# Fitting a helical minibinder to a putative bacterial metalloprotease

The target, a predicted bacterial metalloprotease or one domain of it: MQVRCLKKERNALTVRLELQADYLAGVVARYQKDKGYLDPGDIEEAVSAAWSIGDDTIQKKAQGYVKPESFTHGSSEDRVRWFKKGYEAGDLSDWDTFNRKSI

The starting binder, 85 residues long: GKYLYIIIPFMKKISSKDEIPSKIITLGETFLVVGKLFGNKELIKKGLEPFEMLMKKLDEKQKEKAEKMKKKMEKEVKKMEKEEQ

The predicted pose of the binder on its target:
């Protein structure tokens, strides 16, 4: 993990960890929906939260351009997509962001 | 809703960690807390899969911390299995 040529692998792994967390958040939100615990606007707020922490969104605000090779959290689009996947599934059937060819 | 108060902080907590071992441990904690909250042992068991896969890549000090979290998750699953009997 100290070798420079491994940084790309660390970043990719870190992104996959973040997207898995987003999927889990979606599963929890679905469980809450099914229990009648959600208020109008709650899912939109969760989507907005996932969007706000995407690397491209942060980089555009900070520097005006995007460097995908530097992503450590994933794009806003990917984070929202994985949240929605968990929400739509409502279970762990598609949880695995690590053993996938692409995310 | 009060349950979004749980979801959003977990997403941000994992994102705030700089090191892979810390993210792994935090993800495990998330599975444990959520599994306990919903009485869902299968959710905790699924969280063990990334621990098994990623622990092989950790150094000895980092493995120690991850192993403690893994044992907490396993203990909770066993507790839930007893309560089903």
């Amino acid at each position: 993990m100290q070798v420079r040529c491994l940084k790309k692998e660390r970043n990719a792994l870190t992104v996959r960890l973040e997207l898995q967390a987003d999927y889990l958040a979606g599963v929890v939100a679905r469980y809450q929906k099914d229990k009648g615990y959600l208020d109008p606007g709650d899912i939109e707020e969760a989507v907005s939260a996932a969007w706000s922490i995407g690397d491209d969104t942060i980089q555009k605000k900070a520097q005006g351009y995007v460097k995908p090779e530097s992503f450590t959290h994933g794009s806003s689009e990917d984070r929202v997509r994985w949240f929605k996947k968990g929400y739509e599934a409502g279970d762990l059937s598609d949880w695995d962001t690590f053993n996938r060819k692409s995310i | 809703g009060k349950y979004l108060y749980i979801i959003i902080p977990f997403m941000k907590k994992i994102s705030s960690k700089d090191e892979i071992p810390s993210k792994i441990i935090t993800l495990g904690e998330t599975f444990l807390v959520v599994g306990k909250l919903f009485g869902n042992k299968e959710l905790i068991k699924k969280g063990l899969e990334p621990f098994e896969m990623l622990m092989k890549k950790l150094d000895e000090k980092q493995k120690e911390k991850a192993e403690k979290m893994k044992k907490k998750m396993e203990k909770e699953v066993k507790k839930m299995e007893k309560e089903e009997q």

The site spans the target's helical stretch from Arg10 to Gln32, other helical residues such as Asp42 and Glu45, and loop residues including Leu92, Trp95 and Phe98. All structures and effects on binding here come from computation, not experiment.

Each trial makes replacements in the binder and is compared with the reference, the leading design at that point. The first reference is the starting binder, which cannot be reliably placed on the target.

## Helix 3 and its neighbours

Trial 1. What does p.Ile6Lys/p.Glu49Met/p.Pro50Ser do in helices 1 and 3?

Prediction: The set is beneficial and becomes the reference. The binder now has a defined position, with Met49 against target Trp95 and Ser50 hydrogen-bonded to target Gln20; Lys6 finds no consistent partner. Methionine suits an aromatic neighbour, and removing proline may steady helix 3, but the contributions cannot be separated.

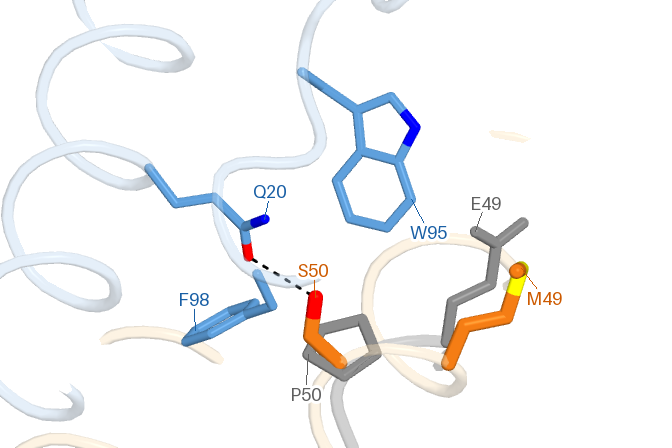
Binder replacements p.Glu49Met/p.Pro50Ser near target Gln20, Trp95 and Phe98, with old side chains gray, new ones orange and target residues blue. Throughout, dashed lines are the polar contacts of just the one model drawn; the text goes by what most predictions agree on, which may be fewer bonds.

Trial 2. How does the binder take p.Leu27Ala/p.Leu43Arg/p.Leu54Arg, in helices 2 and 3?

Prediction: These replacements are expected to hurt badly and are dropped. Leu27 lies against target Leu17 and Ala21, Leu43 against target Leu92, and Leu54 against target Leu13, Leu17 and Phe98. The variant has no reliable placement, plausibly because alanine leaves a gap and the arginines bring charge to greasy surfaces.

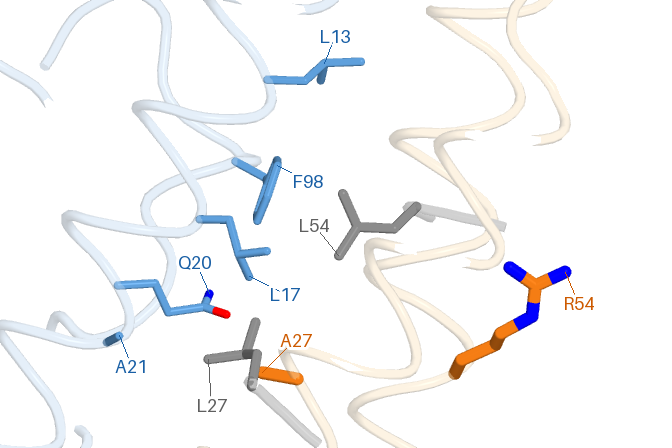
Replacements p.Leu27Ala/p.Leu54Arg near target Leu13, Leu17, Ala21 and Phe98.

Trial 3. What follows from p.Met11Val/p.Lys57His, in helices 1 and 3?

Prediction: The pair should help, and is carried forward. Met11 rests on target Ala25, whereas the shorter Val11 only grazes it and nearby residues, including Ala21 and Ile53. His57 keeps the lysine's contact with target Leu13. These contacts do not explain the gain.

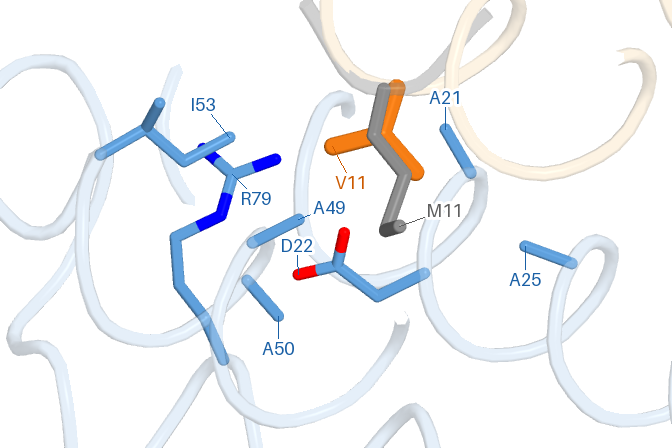
Replacement p.Met11Val near target Ala21, Asp22, Ala25, Ile53 and Arg79.

Trial 4. Within helix 3, what is the effect of p.Ser50Ala/p.Leu54Phe?

Prediction: It is strongly deleterious, so the reference stands. The binding arrangement becomes uncertain. Alanine cannot make Ser50's hydrogen bond to target Gln20, and a rigid ring may not fit where Leu54 meets target Leu17 and Phe98. Either could be responsible.

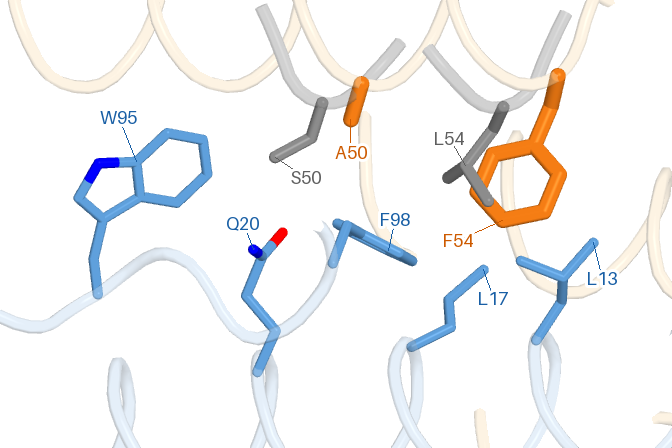
Replacements p.Ser50Ala/p.Leu54Phe near target Leu17, Gln20 and Phe98.

## Polar and nonpolar contacts along the helices

Trial 5. How do helices 1 and 2 respond to p.Ile8Val/p.Lys23Ser/p.Val34Thr?

Prediction: Binding is expected to suffer greatly, and the set is discarded. No dependable complex emerges. Lys23 lays its chain along target Thr14 and Leu17 and forms a salt bridge with Glu18, a double role serine cannot fill. Threonine adds a hydroxyl where Val34 meets target Leu24 and Val28, while Ile8 only brushes target Ala49 to begin with.

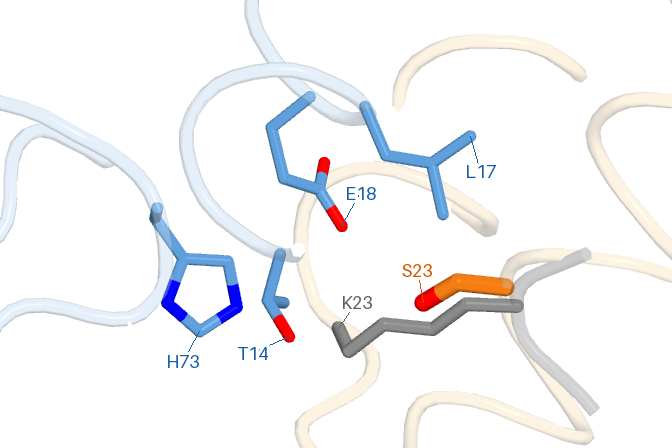
Replacement p.Lys23Ser near target Thr14, Leu17 and Glu18.

Trial 6. What about p.Ile14Ala/p.Ser15Thr/p.Leu27Phe, in the same helices?

Prediction: This combination is highly deleterious and is not kept. In the reference, Ile14 leans on target Glu18, and Ser15 hydrogen-bonds to target Glu18 and Arg79. Alanine offers less surface, threonine's methyl could disturb those bonds, and Phe27 may crowd target Leu17 and Ala21. With the variant's position unresolved, these remain inferences.

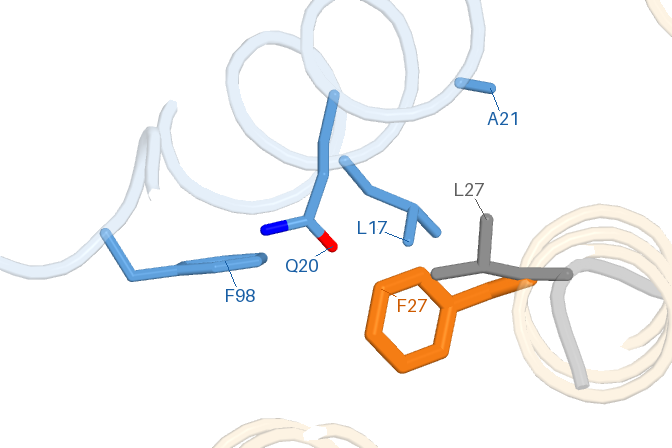
Replacement p.Leu27Phe near target Leu17, Gln20 and Ala21.

Trial 7. Does p.Phe31Tyr/p.Lys46Leu/p.Leu54Phe, in helices 2 and 3, help or hurt?

Prediction: It should hurt severely, leaving the reference unchanged. Phe31 sits against target Gln20 and Leu24, and Lys46 against target Leu92 and Trp95. Tyrosine adds a hydroxyl and leucine removes a charge, but no trustworthy placement shows how they fit. Phe54, shared with trial 4, is a suspect.

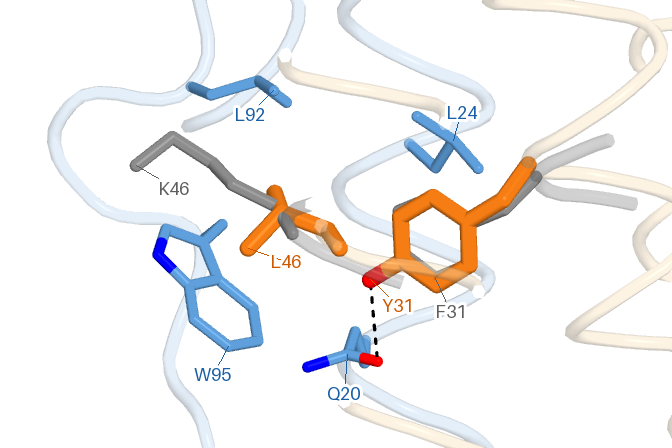
Replacements p.Phe31Tyr/p.Lys46Leu near target Gln20, Leu24, Leu92 and Trp95.

Trial 8. What happens to helix 3 with p.Leu43Ser/p.Lys46Thr/p.Met53Val?

Prediction: The effect is markedly deleterious, and the replacements are set aside. Leu43 and Lys46 cover the target's Leu92 and Trp95 patch, and Met53 reaches target Leu13 and Phe98. The new side chains are smaller and less suited to a helix, which may be why the binder no longer docks convincingly.

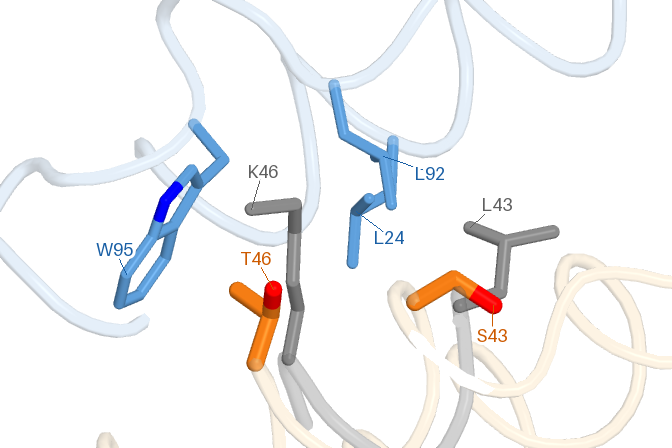
Replacements p.Leu43Ser/p.Lys46Thr near target Leu24, Leu92 and Trp95.

## The amino-terminal region and helix 2

Trial 9. How does p.Leu4Ile/p.Tyr5Lys/p.Ile20Leu, in helices 1 and 2, compare?

Prediction: It is beneficial and gives the new reference. Leu4 touches target Asp42; Ile4 also nestles against Ala25, Val28, Ala29 and Gln32, with a backbone hydrogen bond to Gln32. Tyr5 has no lasting partner, but Lys5 forms salt bridges with target Asp42 and Glu45. Leu20 retains the contact with target Arg10. Better shape and charge matching around helix 1 probably account for the gain.

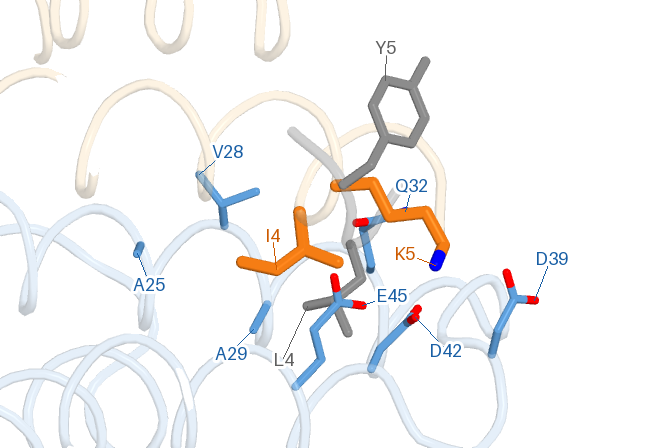
Replacements p.Leu4Ile/p.Tyr5Lys near target Ala25, Val28, Ala29, Gln32, Asp42 and Glu45.

Trial 10. What comes of p.Lys23Val/p.Met49Gln, in helices 2 and 3?

Prediction: The pair is expected to hurt greatly and is rejected. The binder's position is again uncertain. Valine cannot form Lys23's salt bridge to target Glu18, echoing trial 5, and glutamine is a more polar neighbour for target Trp95 than Met49.

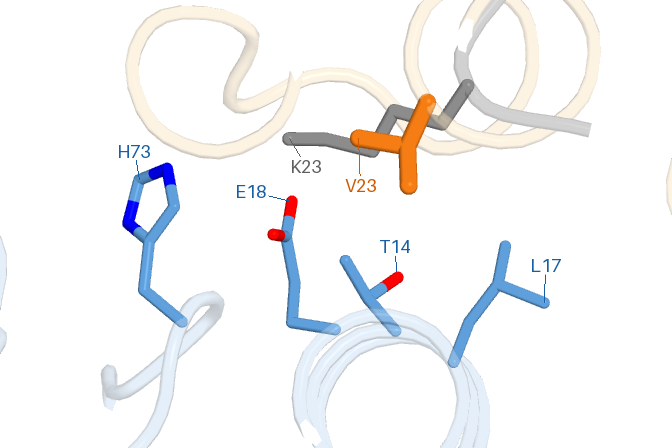
Replacement p.Lys23Val near target Thr14, Leu17 and Glu18.

Trial 11. Where does p.Tyr3Ser/p.Val11Ile/p.Ile24Leu, in helices 1 and 2, lead?

Prediction: The set is strongly deleterious and goes no further. Ser3 loses the tyrosine's contacts with target Tyr31 and Gln32, including a backbone hydrogen bond. Position 11 shifts from target Ala21 to Ala25, while binder Ile4 loses Ala25 and Val28. Leu24 meets target Leu17 more fully and Ser15 gains a backbone hydrogen bond to target His73, but these apparently cannot offset a looser helix 1.

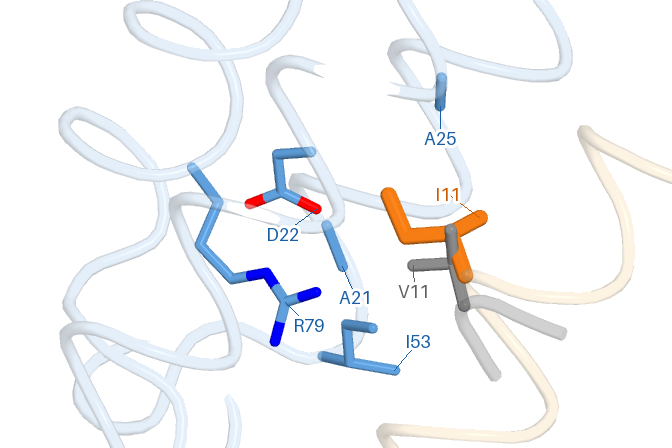
Replacement p.Val11Ile near target Ala21, Asp22 and Ala25.

Trial 12. What does p.Gly1Ser/p.Phe31Trp do at the amino terminus and in helix 2?

Prediction: It should hurt, so the reference stays. Trp31 keeps the phenylalanine's contacts with target Gln20, Leu24 and Trp95, adding Leu92 and a hydrogen bond to Gln20. However, Gly1's backbone hydrogen bonds to target Asp39 and Asp42 disappear, and Ser1 merely skims target Tyr37. Binder Tyr3 and Ile4 also lose contacts, suggesting that the terminus depends on glycine's flexibility.

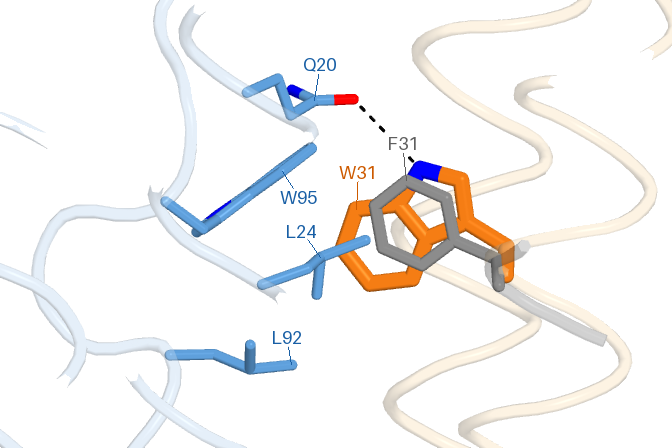
Replacement p.Phe31Trp near target Gln20, Leu24, Leu92 and Trp95.

## Side-chain shape across the binding face

Trial 13. How does helix 3 fare with p.Lys46Pro/p.Leu54Ile?

Prediction: The pair is neutral and is not adopted. Pro46 still meets target Leu92 and Trp95, and Ile54 still meets target Leu13, Leu17 and Phe98. Elsewhere, binder Met53 trades target Leu13 for Asn99, and binder Ile24 and Thr30 gain contacts. Position 46 therefore seems not to need a charge, and position 54 accepts leucine's isomer.

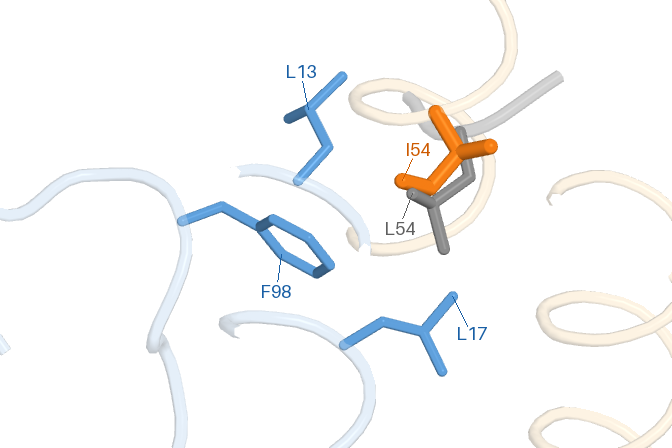
Replacement p.Leu54Ile near target Leu13, Leu17 and Phe98.

Trial 14. What results from p.Ile14Tyr/p.Lys46Val/p.Leu54Phe, in helices 1 and 3?

Prediction: These are expected to hurt badly and are discarded. No credible arrangement remains. Tyrosine adds bulk beside target Glu18, and valine shortens the side chain facing target Leu92 and Trp95. Phe54 again accompanies a large loss, suggesting that its niche prefers an aliphatic group, although it is never tested alone.

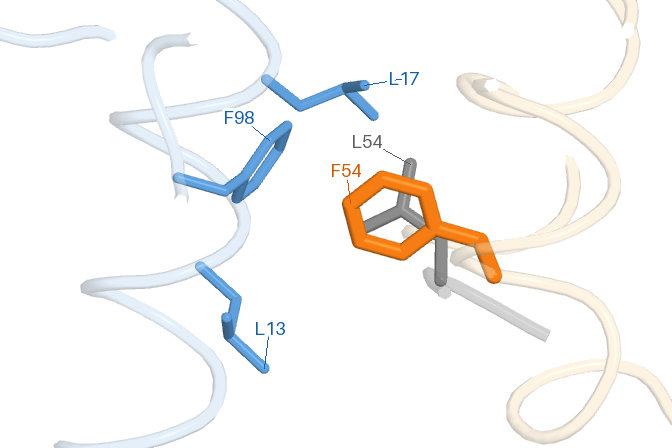
Replacement p.Leu54Phe near target Leu13, Leu17 and Phe98.

Trial 15. And p.Ile4Leu/p.Ile14Val/p.Leu20Ala, in helices 1 and 2?

Prediction: The outcome is severely deleterious, and the reference holds. Leucine gives up the shape with which Ile4 fits around target Ala29 and Gln32. Val14 and Ala20 offer less surface to target Glu18 and Arg10, respectively. Together, these changes may explain why the binder finds no clear position.

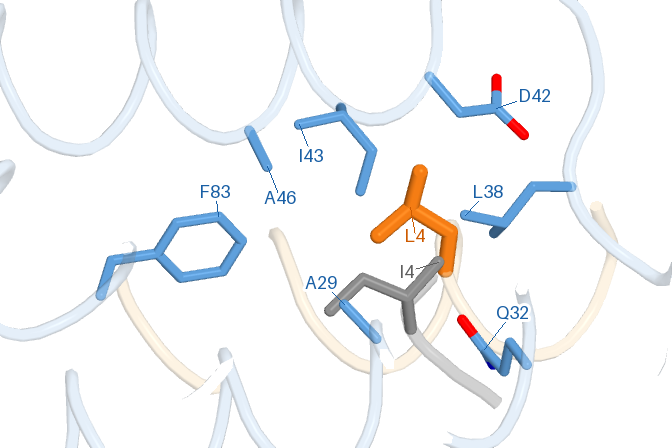
Replacement p.Ile4Leu near target Ala29, Gln32, Leu38 and Asp42.

Trial 16. How does the interface take p.Val11Ile/p.Ile24Phe/p.Phe38Leu, in helices 1 and 2?

Prediction: Binding should suffer heavily, so none is retained. Phe24, like isoleucine, only brushes target Leu17, and Leu38 keeps target Tyr31 but not Val28. Binder Leu54 loses target Leu17, while Leu20 gains target Thr14. As in trial 11, Ile11 moves from target Ala21 to Ala25 and binder Ile4 loses Val28, hinting that the larger isoleucine displaces helix 1.

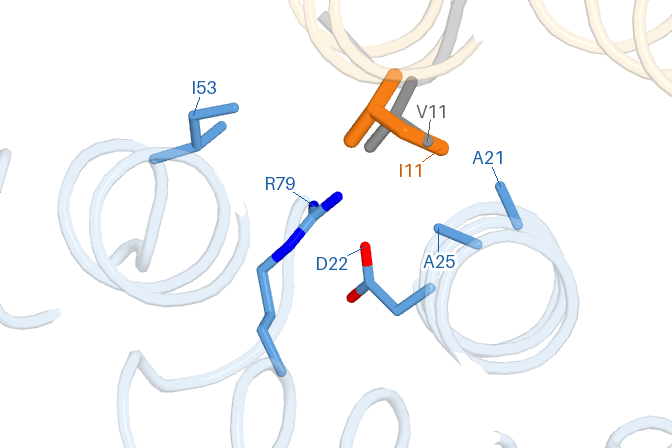
Replacement p.Val11Ile beside target Ala21, Ala25 and Ile53.

Trial 17. What is the effect of p.Ile4Leu/p.Ile8Glu in helix 1?

Prediction: It is strongly deleterious and is dropped. Leu4 keeps only target Ala29 and the backbone hydrogen bond to Gln32. Ile8 rests on target Glu45 and Ala46, whereas Glu8 has no stable partner, perhaps being repelled by Glu45. Binder Tyr3 also loses its backbone bond to Gln32, though it gains target Tyr37.

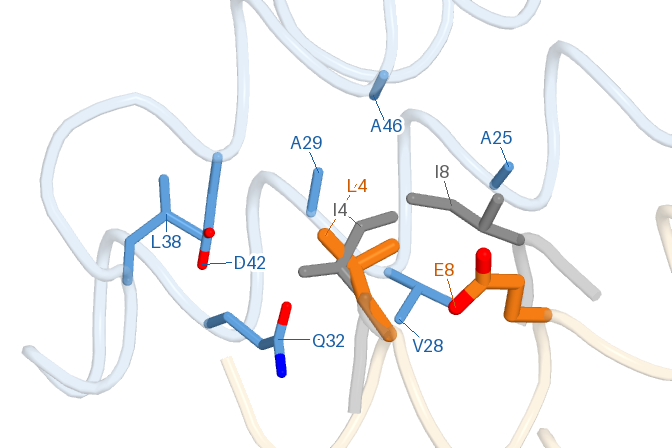
Replacements p.Ile4Leu/p.Ile8Glu near target Ala29, Gln32, Asp42 and Ala46.

Trial 18. What about p.Lys5Arg/p.Lys23Tyr, in helices 1 and 2?

Prediction: The pair is expected to hurt severely and is rejected. The variant cannot be placed with any certainty. Arginine preserves the charge Lys5 presents to target Asp42 and Glu45, but tyrosine removes the charge Lys23 presents to target Glu18. That makes position 23 the likelier cause, without clearing arginine.

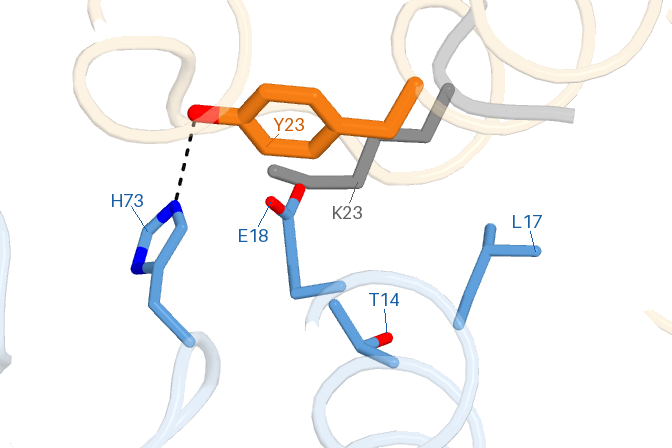
Replacement p.Lys23Tyr near target Thr14, Leu17 and Glu18.

Trial 19. How does p.Phe31Trp/p.Phe38Met/p.Leu43Ile, in helices 2 and 3, turn out?

Prediction: The set is beneficial and becomes the reference. Trp31 again adds target Leu92 and a hydrogen bond to Gln20, this time with Gly1 intact. Met38 keeps target Tyr31 and exchanges Val28 for Val27, Ile43 stays on target Leu92, and Leu20 gains target Leu13. The gain comes despite binder Ile4, Val34 and Met49 losing target Val28, Leu24 and Trp95, respectively. Tryptophan's broad ring and hydrogen-bond donor plausibly contribute, but are not isolated.

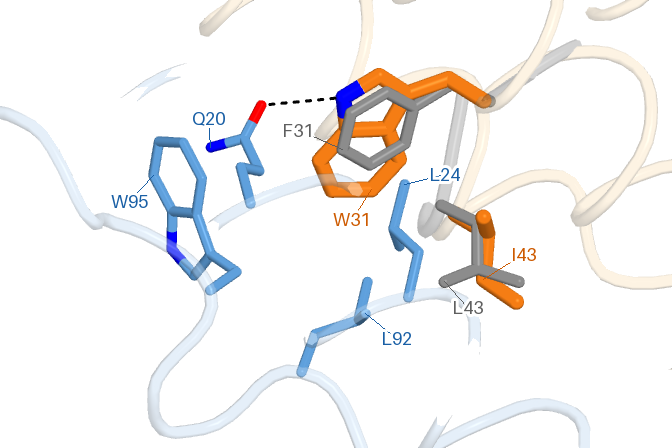
Replacements p.Phe31Trp/p.Leu43Ile near target Gln20, Leu24, Leu92 and Trp95.

## The whole interface

The best design combines trials 1, 3, 9 and 19. It has a confidently modelled interface and is predicted to bind far better than the start.

Its sequence: GKYIKKIIPFVKKISSKDELPSKIITLGETWLVVGKLMGNKEIIKKGLMSFEMLMKHLDEKQKEKAEKMKKKMEKEVKKMEKEEQ

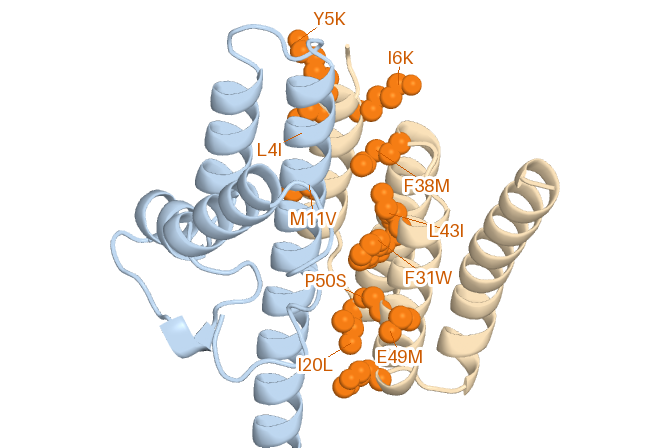
The final complex, with the target pale blue, the binder pale orange and side chains that differ from the start shown as orange spheres.

Because replacements always come in groups, advice on any single position is an inference. In binder helix 1, the predictions favor Tyr3 and Ile4 around target Gln32, nonpolar Ile7 against target Ala25 and Val28, Ile8 against target Glu45 and Ala46, and a compact Val11 at target Ala21. Flexible Gly1 and positive Lys5 appear to suit the acidic region around target Asp42.

Target Glu18 is served by binder Ile14, the hydroxyl of Ser15 and the long, charged Lys23. Target Gln20 takes hydrogen bonds from binder Trp31 and Ser50. The remaining surface mostly favors nonpolar cover: binder Leu27 on target Leu17 and Ala21, Val34 and Met38 around target Val27, Val28 and Tyr31, Ile43 and the chain of Lys46 at the target's Leu92 and Trp95 patch, and Met53 with leucine or isoleucine at 54 over target Leu13 and Phe98.

The predictions argue against removing the charge at binder position 23, enlarging Val11, returning to leucine at 4, placing an acid at 8 or an aromatic ring at 54, and putting charged or small polar side chains in place of the aliphatic ones that cover the target's leucines.